Changing a minibinder against a Kocuria DUF1127 protein

The surface this binder covers is mostly helical, running from a hydrophobic patch of leucine, alanine and valine, through a polar middle, to arginine and glutamate side chains. It belongs to a DUF1127 domain-containing protein from Kocuria, and the binder is a helical miniprotein of 68 residues.

Target sequence: MTDPAGGSLAVPERPAGADPTVLVPDDPFPDDLMELPLLALQVLHSRLCRQLEREHRTPGGPHPLTRDRLQDVGVELDSRLIA

Starting binder: SSRKRRAVREYIEELREYDPDLADQLEEILRENPDDEELWDEAYRAIRSGRVDPYQLVKMLRARVAAR

Predicted complex (target, then binder):
Amino acid sequence: MTDPAGGSLAVPERPAGADPTVLVPDDPFPDDLMELPLLALQVLHSRLCRQLEREHRTPGGPHPLTRDRLQDVGVELDSRLIA
Amino acid sequence: SSRKRRAVREYIEELREYDPDLADQLEEILRENPDDEELWDEAYRAIRSGRVDPYQLVKMLRARVAAR
């Protein structure tokens, strides 16, 4: 059941070509990392790492937003391991 | 060792809800090496540490298999 707002017309716009193994700068990013389960946070981290690897292979180099997001996720992960 | 393998399999099934491609890759690596107890132990330790994301885990296990 994927109709929380009855926005069924947006379904054809699903990013069918989107690669779910990465997180591009245009992808939505959680507002509060502290609310994520550990595994979800680790998956998010993995997607950012894969995206950064791709950006390093691209002329122009890594996107600043990808680097900032990876840092934020890394900080949250580190805070949980220390606790 | 059977408790460790169960823990690894449970992790894979949880991962599948978030990233089915990585879950499939982990499962395949372990299924192809059923008698490699050190591989299963390494997977278990990495998962339990909380310091290794699932992409890093796949890369780490593949590197160990290739080094054999």
């Amino acid at each position: 059941m994927t109709d929380p707002a009855g926005g069924s017309l947006a379904v054809p716009e699903r990013p069918a070509g989107a690669d779910p193994t990465v997180l591009v700068p245009d992808d939505p990013f959680p507002d509060d990392l502290m609310e994520l389960p550990l595994l979800a946070l680790q998956v998010l981290h993995s997607r950012l790492c894969r995206q950064l690897e791709r950006e390093h292979r691209t002329p122009g180099g890594p996107h600043p937003l990808t680097r900032d997001r990876l840092q934020d996720v890394g900080v949250e992960l580190d805070s949980r391991l220390i606790a | 060792s059977s408790r460790k393998r169960r823990a690894v399999r449970e992790y894979i099934e949880e991962l599948r809800e978030y990233d089915p491609d990585l879950a499939d890759q982990l499962e395949e690596i372990l299924r192809e090496n059923p008698d490699d107890e050190e591989l299963w132990d390494e997977a278990y330790r990495a998962i339990r540490s909380g310091r290794v994301d699932p992409y890093q885990l796949v890369k780490m296990l593949r590197a160990r298999v290739a080094a054999r």

All structures and binding outcomes here are computed, not measured. Each variant is built on the parent sequence, meaning the best design so far, and changes always refer to the binder.

Q: What does D21E+D53S do?

A: Predicted binding is weaker. Binder Asp53 lies against target Gln42 and Ser46 and hydrogen-bonds to His45, while binder Asp21 only grazes the target. Serine may be too short for that bond, but the variant has no reliable pose to inspect.

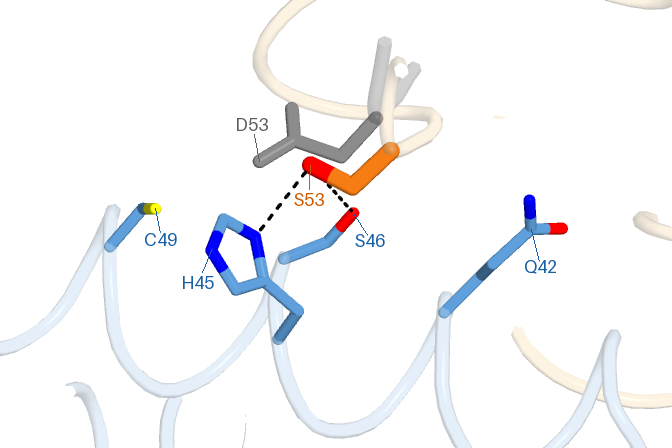
D53S beside target Gln42, His45 and Ser46, with the old side chain gray, the new one orange and the target's residues blue. Each close-up shows one of several predicted models, with close polar atoms joined by dashes; a bond that most other predictions lack is treated as absent in the text.

Q: How does D19E+S49Q fare?

A: It comes out behind in the prediction. Binder Asp19 skims target Val43 and Arg47, and binder Ser49 skims target Leu81. Both side chains grow and the docking becomes uncertain, which these faint contacts do not explain.

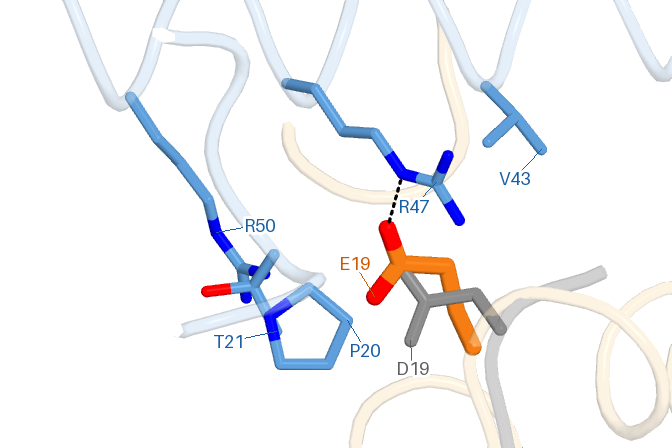
D19E near target Val43, Arg47 and Arg50.

Q: What about two aromatic rings, L22F+V52F?

A: The pair is computed to be unfavorable. Binder Phe22 settles against target Arg50, but binder Phe52, like the valine, hardly reaches target Gln42. Binder Tyr55 gains a backbone hydrogen bond to target Ser46, perhaps outweighed by the lost salt bridge between binder Lys59 and target Glu53.

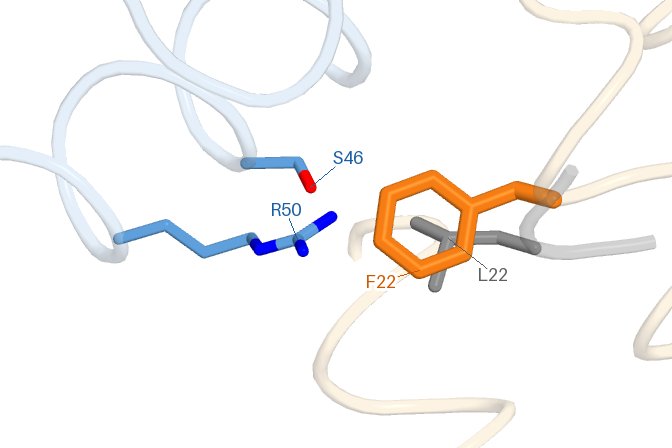
L22F with target Ser46 and Arg50.

Q: And L22F+R48Q?

A: This is predicted to improve binding, and it becomes the parent sequence. Where leucine made glancing contact, binder Phe22 rests on target Thr21, Ser46 and Arg50, plausibly because a broad ring spans the gap better. Binder Asp53 and Tyr55 gain hydrogen bonds to target Ser46, and binder Asp19 replaces Tyr18 against target Val43. Binder position 48 has no lasting contact either way, though it could contribute indirectly.

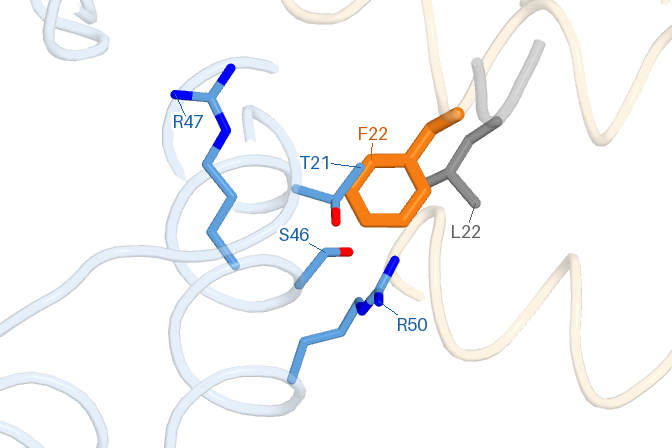
L22F among target Thr21, Ser46 and Arg50.

Q: What follows from L15I+R51L?

A: Predicted binding is much weaker, with no dependable pose. Binder Leu15 normally meets target Leu39, and binder Arg51 meets target Leu81. Both replacements are hydrophobic, so matching a leucine's greasiness is apparently not enough.

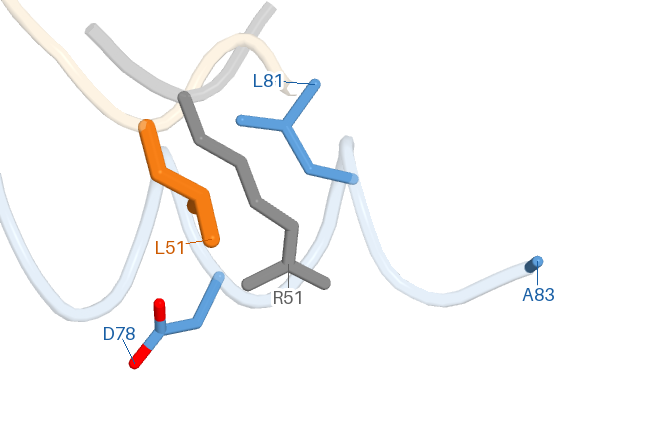
R51L near target Asp78, Leu81 and Ala83.

Q: How does D21N+P54L compare?

A: It is predicted to destabilize the complex greatly. In the parent sequence, Asp21 touches target Thr21 and Pro54 touches target Gln42. The variant cannot be placed reliably, possibly because rigid proline shapes the start of the binder's fourth helix.

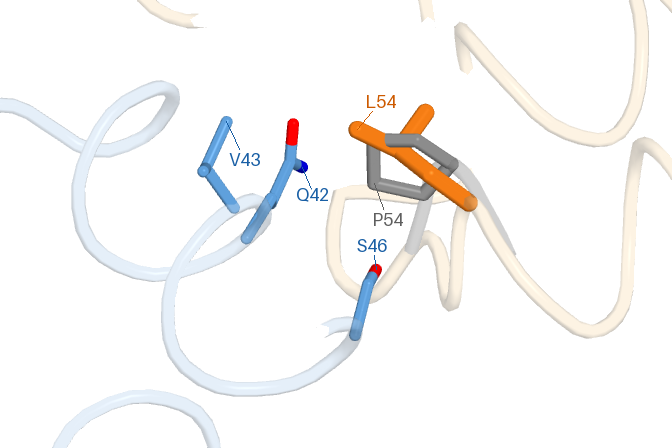
P54L beside target Gln42, Val43 and Ser46.

Q: What happens with Y18L+D53L?

A: The variant falls far behind in the prediction and finds no clear placement. Binder Tyr18 covers target Leu39 and Ala40, and binder Asp53 hydrogen-bonds to target His45 and Ser46. Leucine offers neither the broad ring nor the polar tip, so either loss could matter.

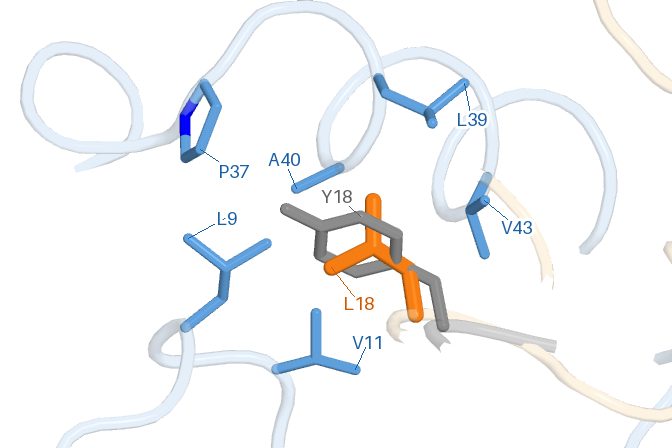
Y18L near target Leu39, Ala40 and Val43.

Q: Where does Y18N+Q25A land?

A: It is computed to be strongly unfavorable, leaving the docking unresolved. Small, polar asparagine at binder position 18 probably covers target Leu39 and Ala40 poorly. Binder Gln25 only brushes target Thr21, but its share cannot be separated.

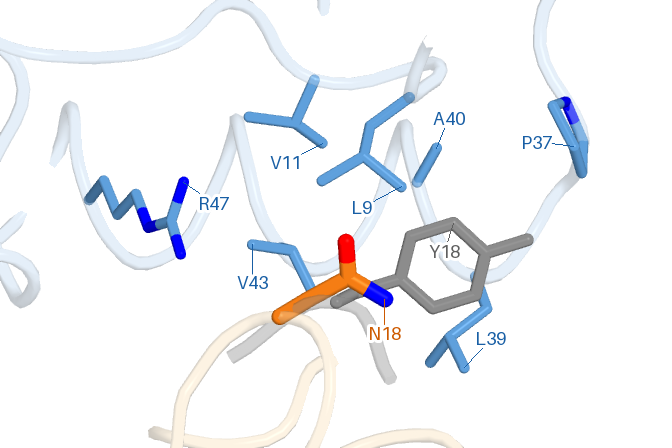
Y18N near target Leu39, Ala40 and Arg47.

Q: What is the effect of L15I+D19Y?

A: It is predicted to impair binding severely, and no trustworthy pose emerges. Binder Asp19 sits against target Val43 and forms a salt bridge with Arg47, which neutral tyrosine cannot make. Isoleucine at binder position 15 may also fit target Leu39 less well.

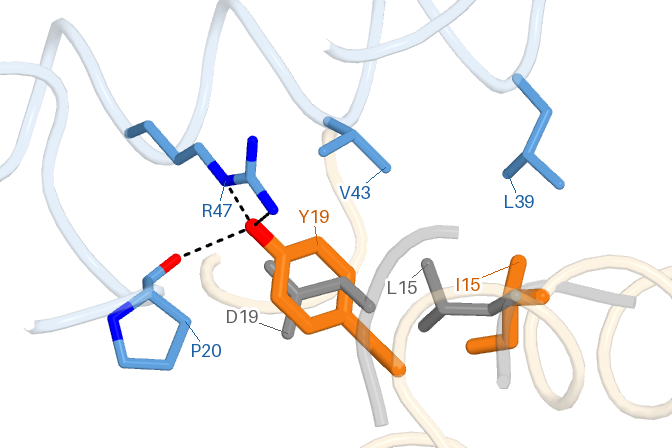
D19Y and L15I with target Leu39, Val43 and Arg47.

Q: What does L15Y+Y55F bring?

A: Much weaker predicted binding, and an uncertain pose. Binder Tyr55 lies along target Ser46, Cys49, Arg50 and Glu53, and phenylalanine lacks the hydroxyl that bonds to that glutamate. Tyrosine at binder position 15 may meanwhile crowd target Leu39.

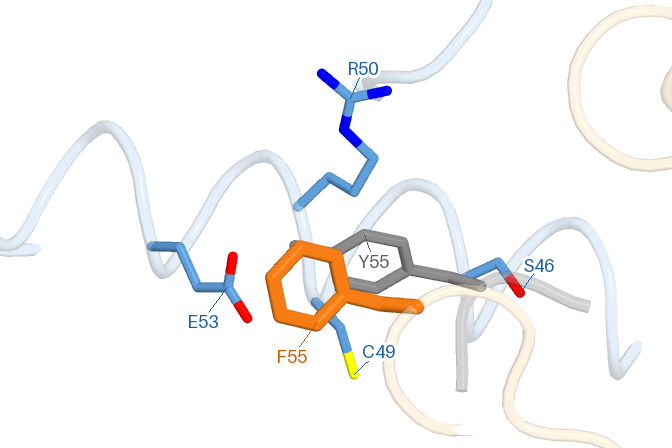
Y55F, laid onto the parent sequence's pose, with target Ser46, Cys49, Arg50 and Glu53.

Q: How about E14Q+D53I?

A: This comes out far behind in the prediction, without a settled placement. Binder Glu14 leans on target Leu39, and glutamine is similar in size. The likelier cost is binder Ile53, whose side chain cannot hydrogen-bond to target His45 or Ser46.

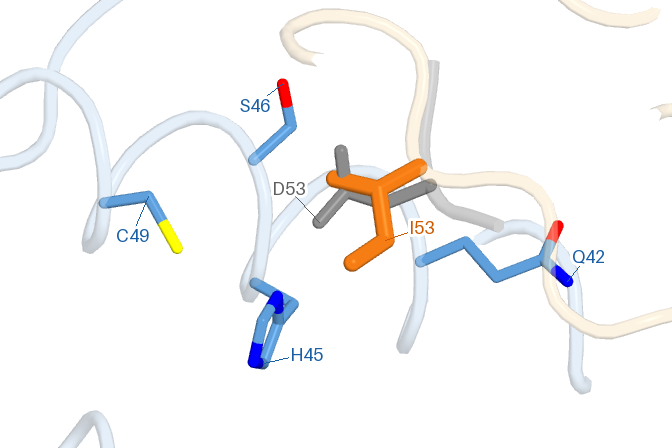
D53I beside target Gln42, His45 and Ser46.

Q: What comes of S49L+R51K?

A: The pair is predicted to destabilize the complex sharply, and its geometry is unclear. Binder Arg51 rests on target Leu81, which binder Ser49 scarcely reaches. Lysine keeps the charge, so arginine's shape or the added bulk at binder position 49 may be responsible.

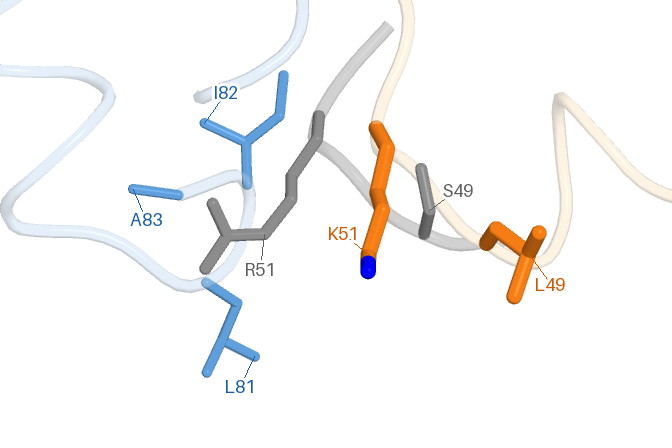
R51K and S49L near target Leu81, Ile82 and Ala83.

Q: How does D21E+V58I turn out?

A: Predicted binding is much stronger, making this the new parent sequence. One carbon longer than aspartate, binder Glu21 keeps target Thr21 and also reaches Pro20 in the same loop. Binder position 58 has no steady target contact before or after, though isoleucine might firm up the binder's fold. D21E came out behind alongside D53S, so any benefit seems to depend on context.

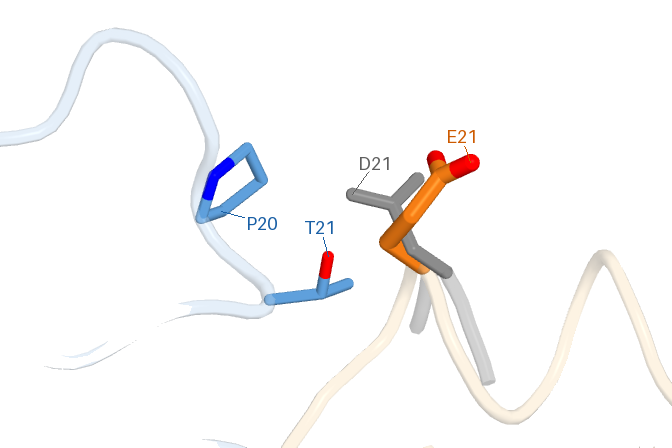
D21E with target Pro20 and Thr21.

Q: What does F22L+V52Y do?

A: It is computed to be highly unfavorable. Returning binder position 22 to leucine loosens its contacts with target Thr21, Ser46 and Arg50, and binder Glu21 ends up near the like-charged target Asp19. A backbone hydrogen bond from binder Tyr52 to target Gln42 apparently cannot compensate.

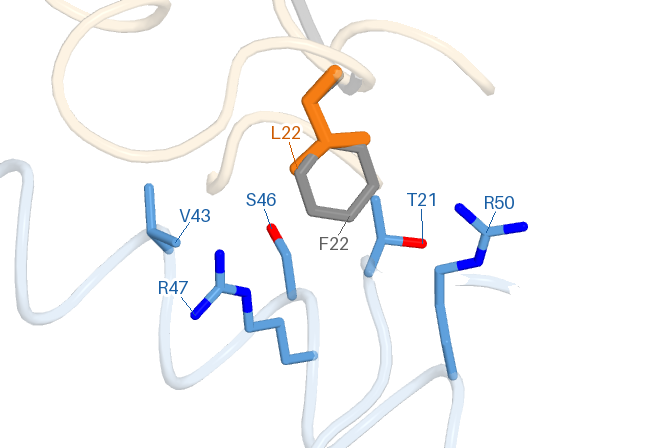
F22L among target Thr21, Ser46 and Arg50.

Q: And Y11D+E14I?

A: Predicted binding is far weaker, with no convincing pose. Binder Tyr11 and Glu14 both press on target Leu39. A short, charged aspartate is probably a poor neighbor for that leucine, and branched isoleucine may fit differently from flexible glutamate.

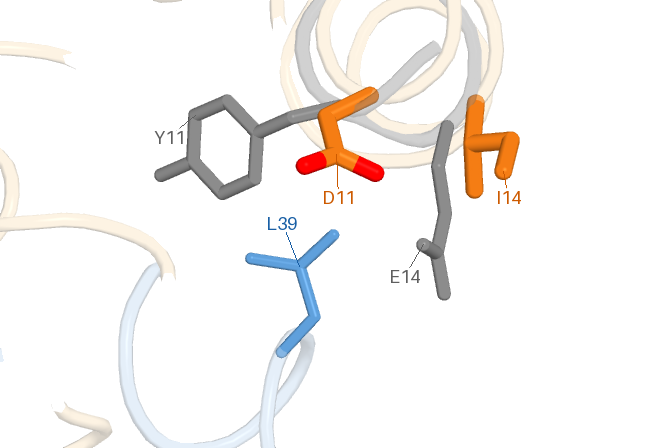
E14I and Y11D, laid onto the parent sequence's pose, around target Leu39.

Q: How does R51I+D53Y fare?

A: It is predicted to impair binding greatly. Binder Ile51 still meets target Leu81, and binder Tyr53 touches target Gln42, His45 and Leu77. The aspartate's hydrogen bonds to target His45 and Ser46 are gone, however, and the ring's packing seems a poor substitute.

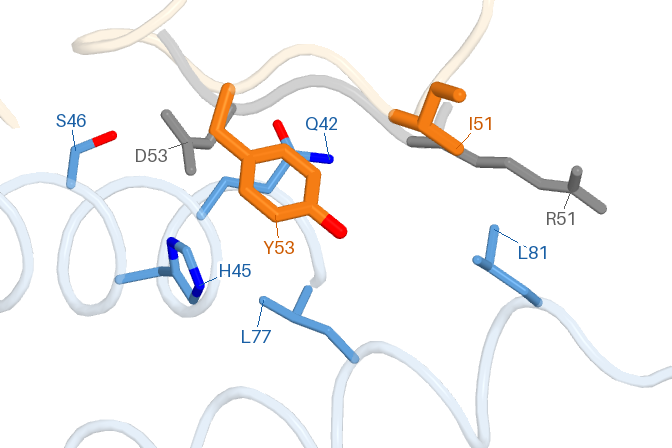
D53Y and R51I with target Gln42, His45, Leu77 and Leu81.

Q: What happens with F22Y+D53E?

A: It lands far behind in the prediction. Binder Tyr22 keeps the ring's contacts and adds hydrogen bonds to the backbone of target Thr21 and Ser46. Binder Glu53 still bonds to target His45 and Ser46, while its packing shifts from Ser46 to His45. These contacts do not explain the drop.

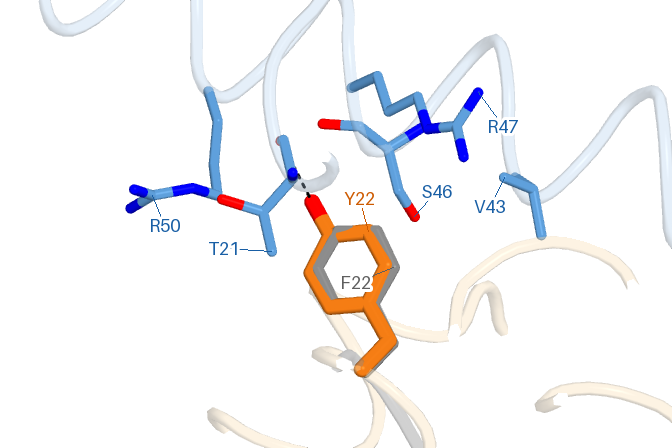
F22Y among target Thr21, Ser46 and Arg50.

Q: What is the result of E21V+P54D?

A: The changes are predicted to destabilize the complex severely, leaving its arrangement in doubt. Binder Val21 may be too short to span target Pro20 and Thr21, and binder Asp54 puts a charge where proline's compact ring met target Gln42.

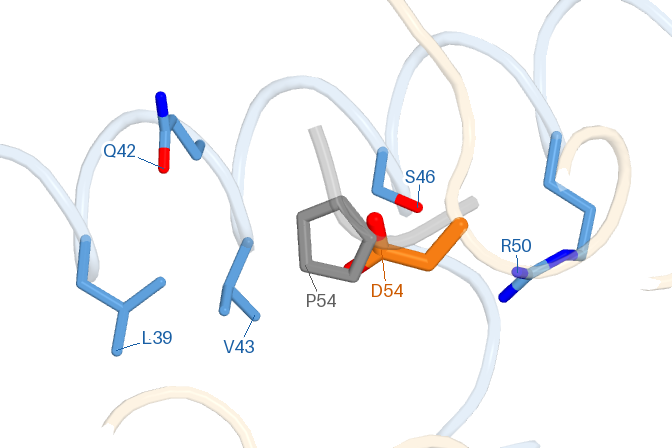
P54D beside target Gln42, Val43 and Ser46.

Q: How does E21Q+K59Y compare?

A: Predicted binding is weaker. Binder Gln21 keeps target Pro20 but loses Thr21, and binder Tyr59 makes no lasting contact where lysine paired with target Glu53. Either loss could account for the difference.

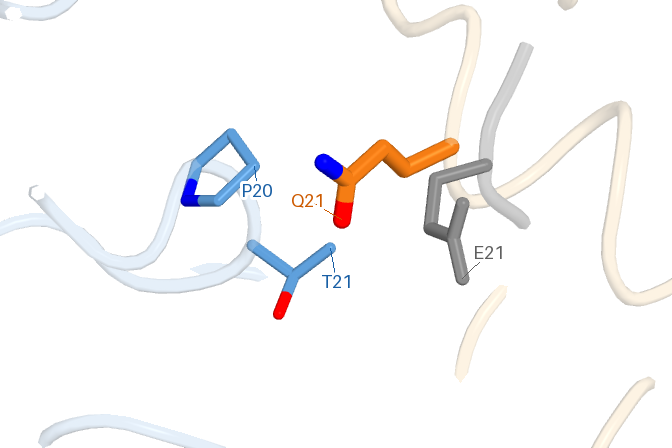
E21Q with target Pro20 and Thr21.

The best design overall carries D21E+L22F+R48Q+V58I, with a confidently modelled interface and much stronger predicted binding than the start.

Final binder: SSRKRRAVREYIEELREYDPEFADQLEEILRENPDDEELWDEAYRAIQSGRVDPYQLIKMLRARVAAR

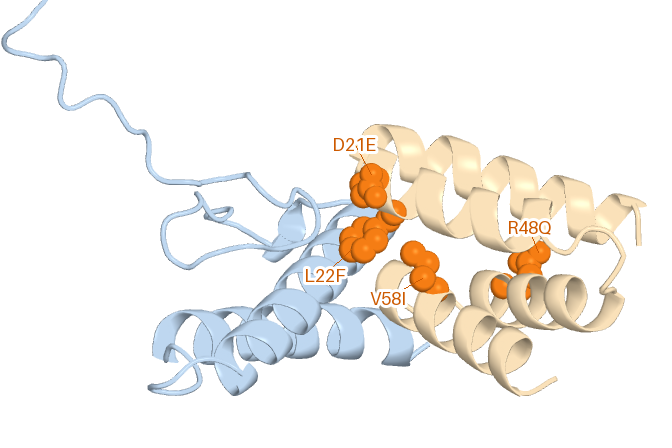
The whole final complex, with the target pale blue, the binder pale orange and side chains that differ from the start as orange spheres.

The predictions favor a binder that surrounds target Leu39 with its own Tyr11, Glu14, Leu15 and Tyr18. In the polar middle, they favor a short hydrogen-bonding side chain, binder Asp53, at target His45 and Ser46, flanked by binder Pro54 on target Gln42 and binder Arg51 on target Leu81. Toward the target's Pro20 and Thr21 loop, they prefer the reach of binder Glu21 and the plain ring of Phe22. The target's charges are best answered by binder Asp19 at target Arg47, and by binder Tyr55 and Lys59 at target Glu53.

The same predictions argue against reshaping the cluster around target Leu39, giving up either salt bridge, placing aromatic rings at binder position 52, or replacing binder Arg51, Asp53 or Pro54. Because every variant changes two residues, these preferences for single positions remain inferences.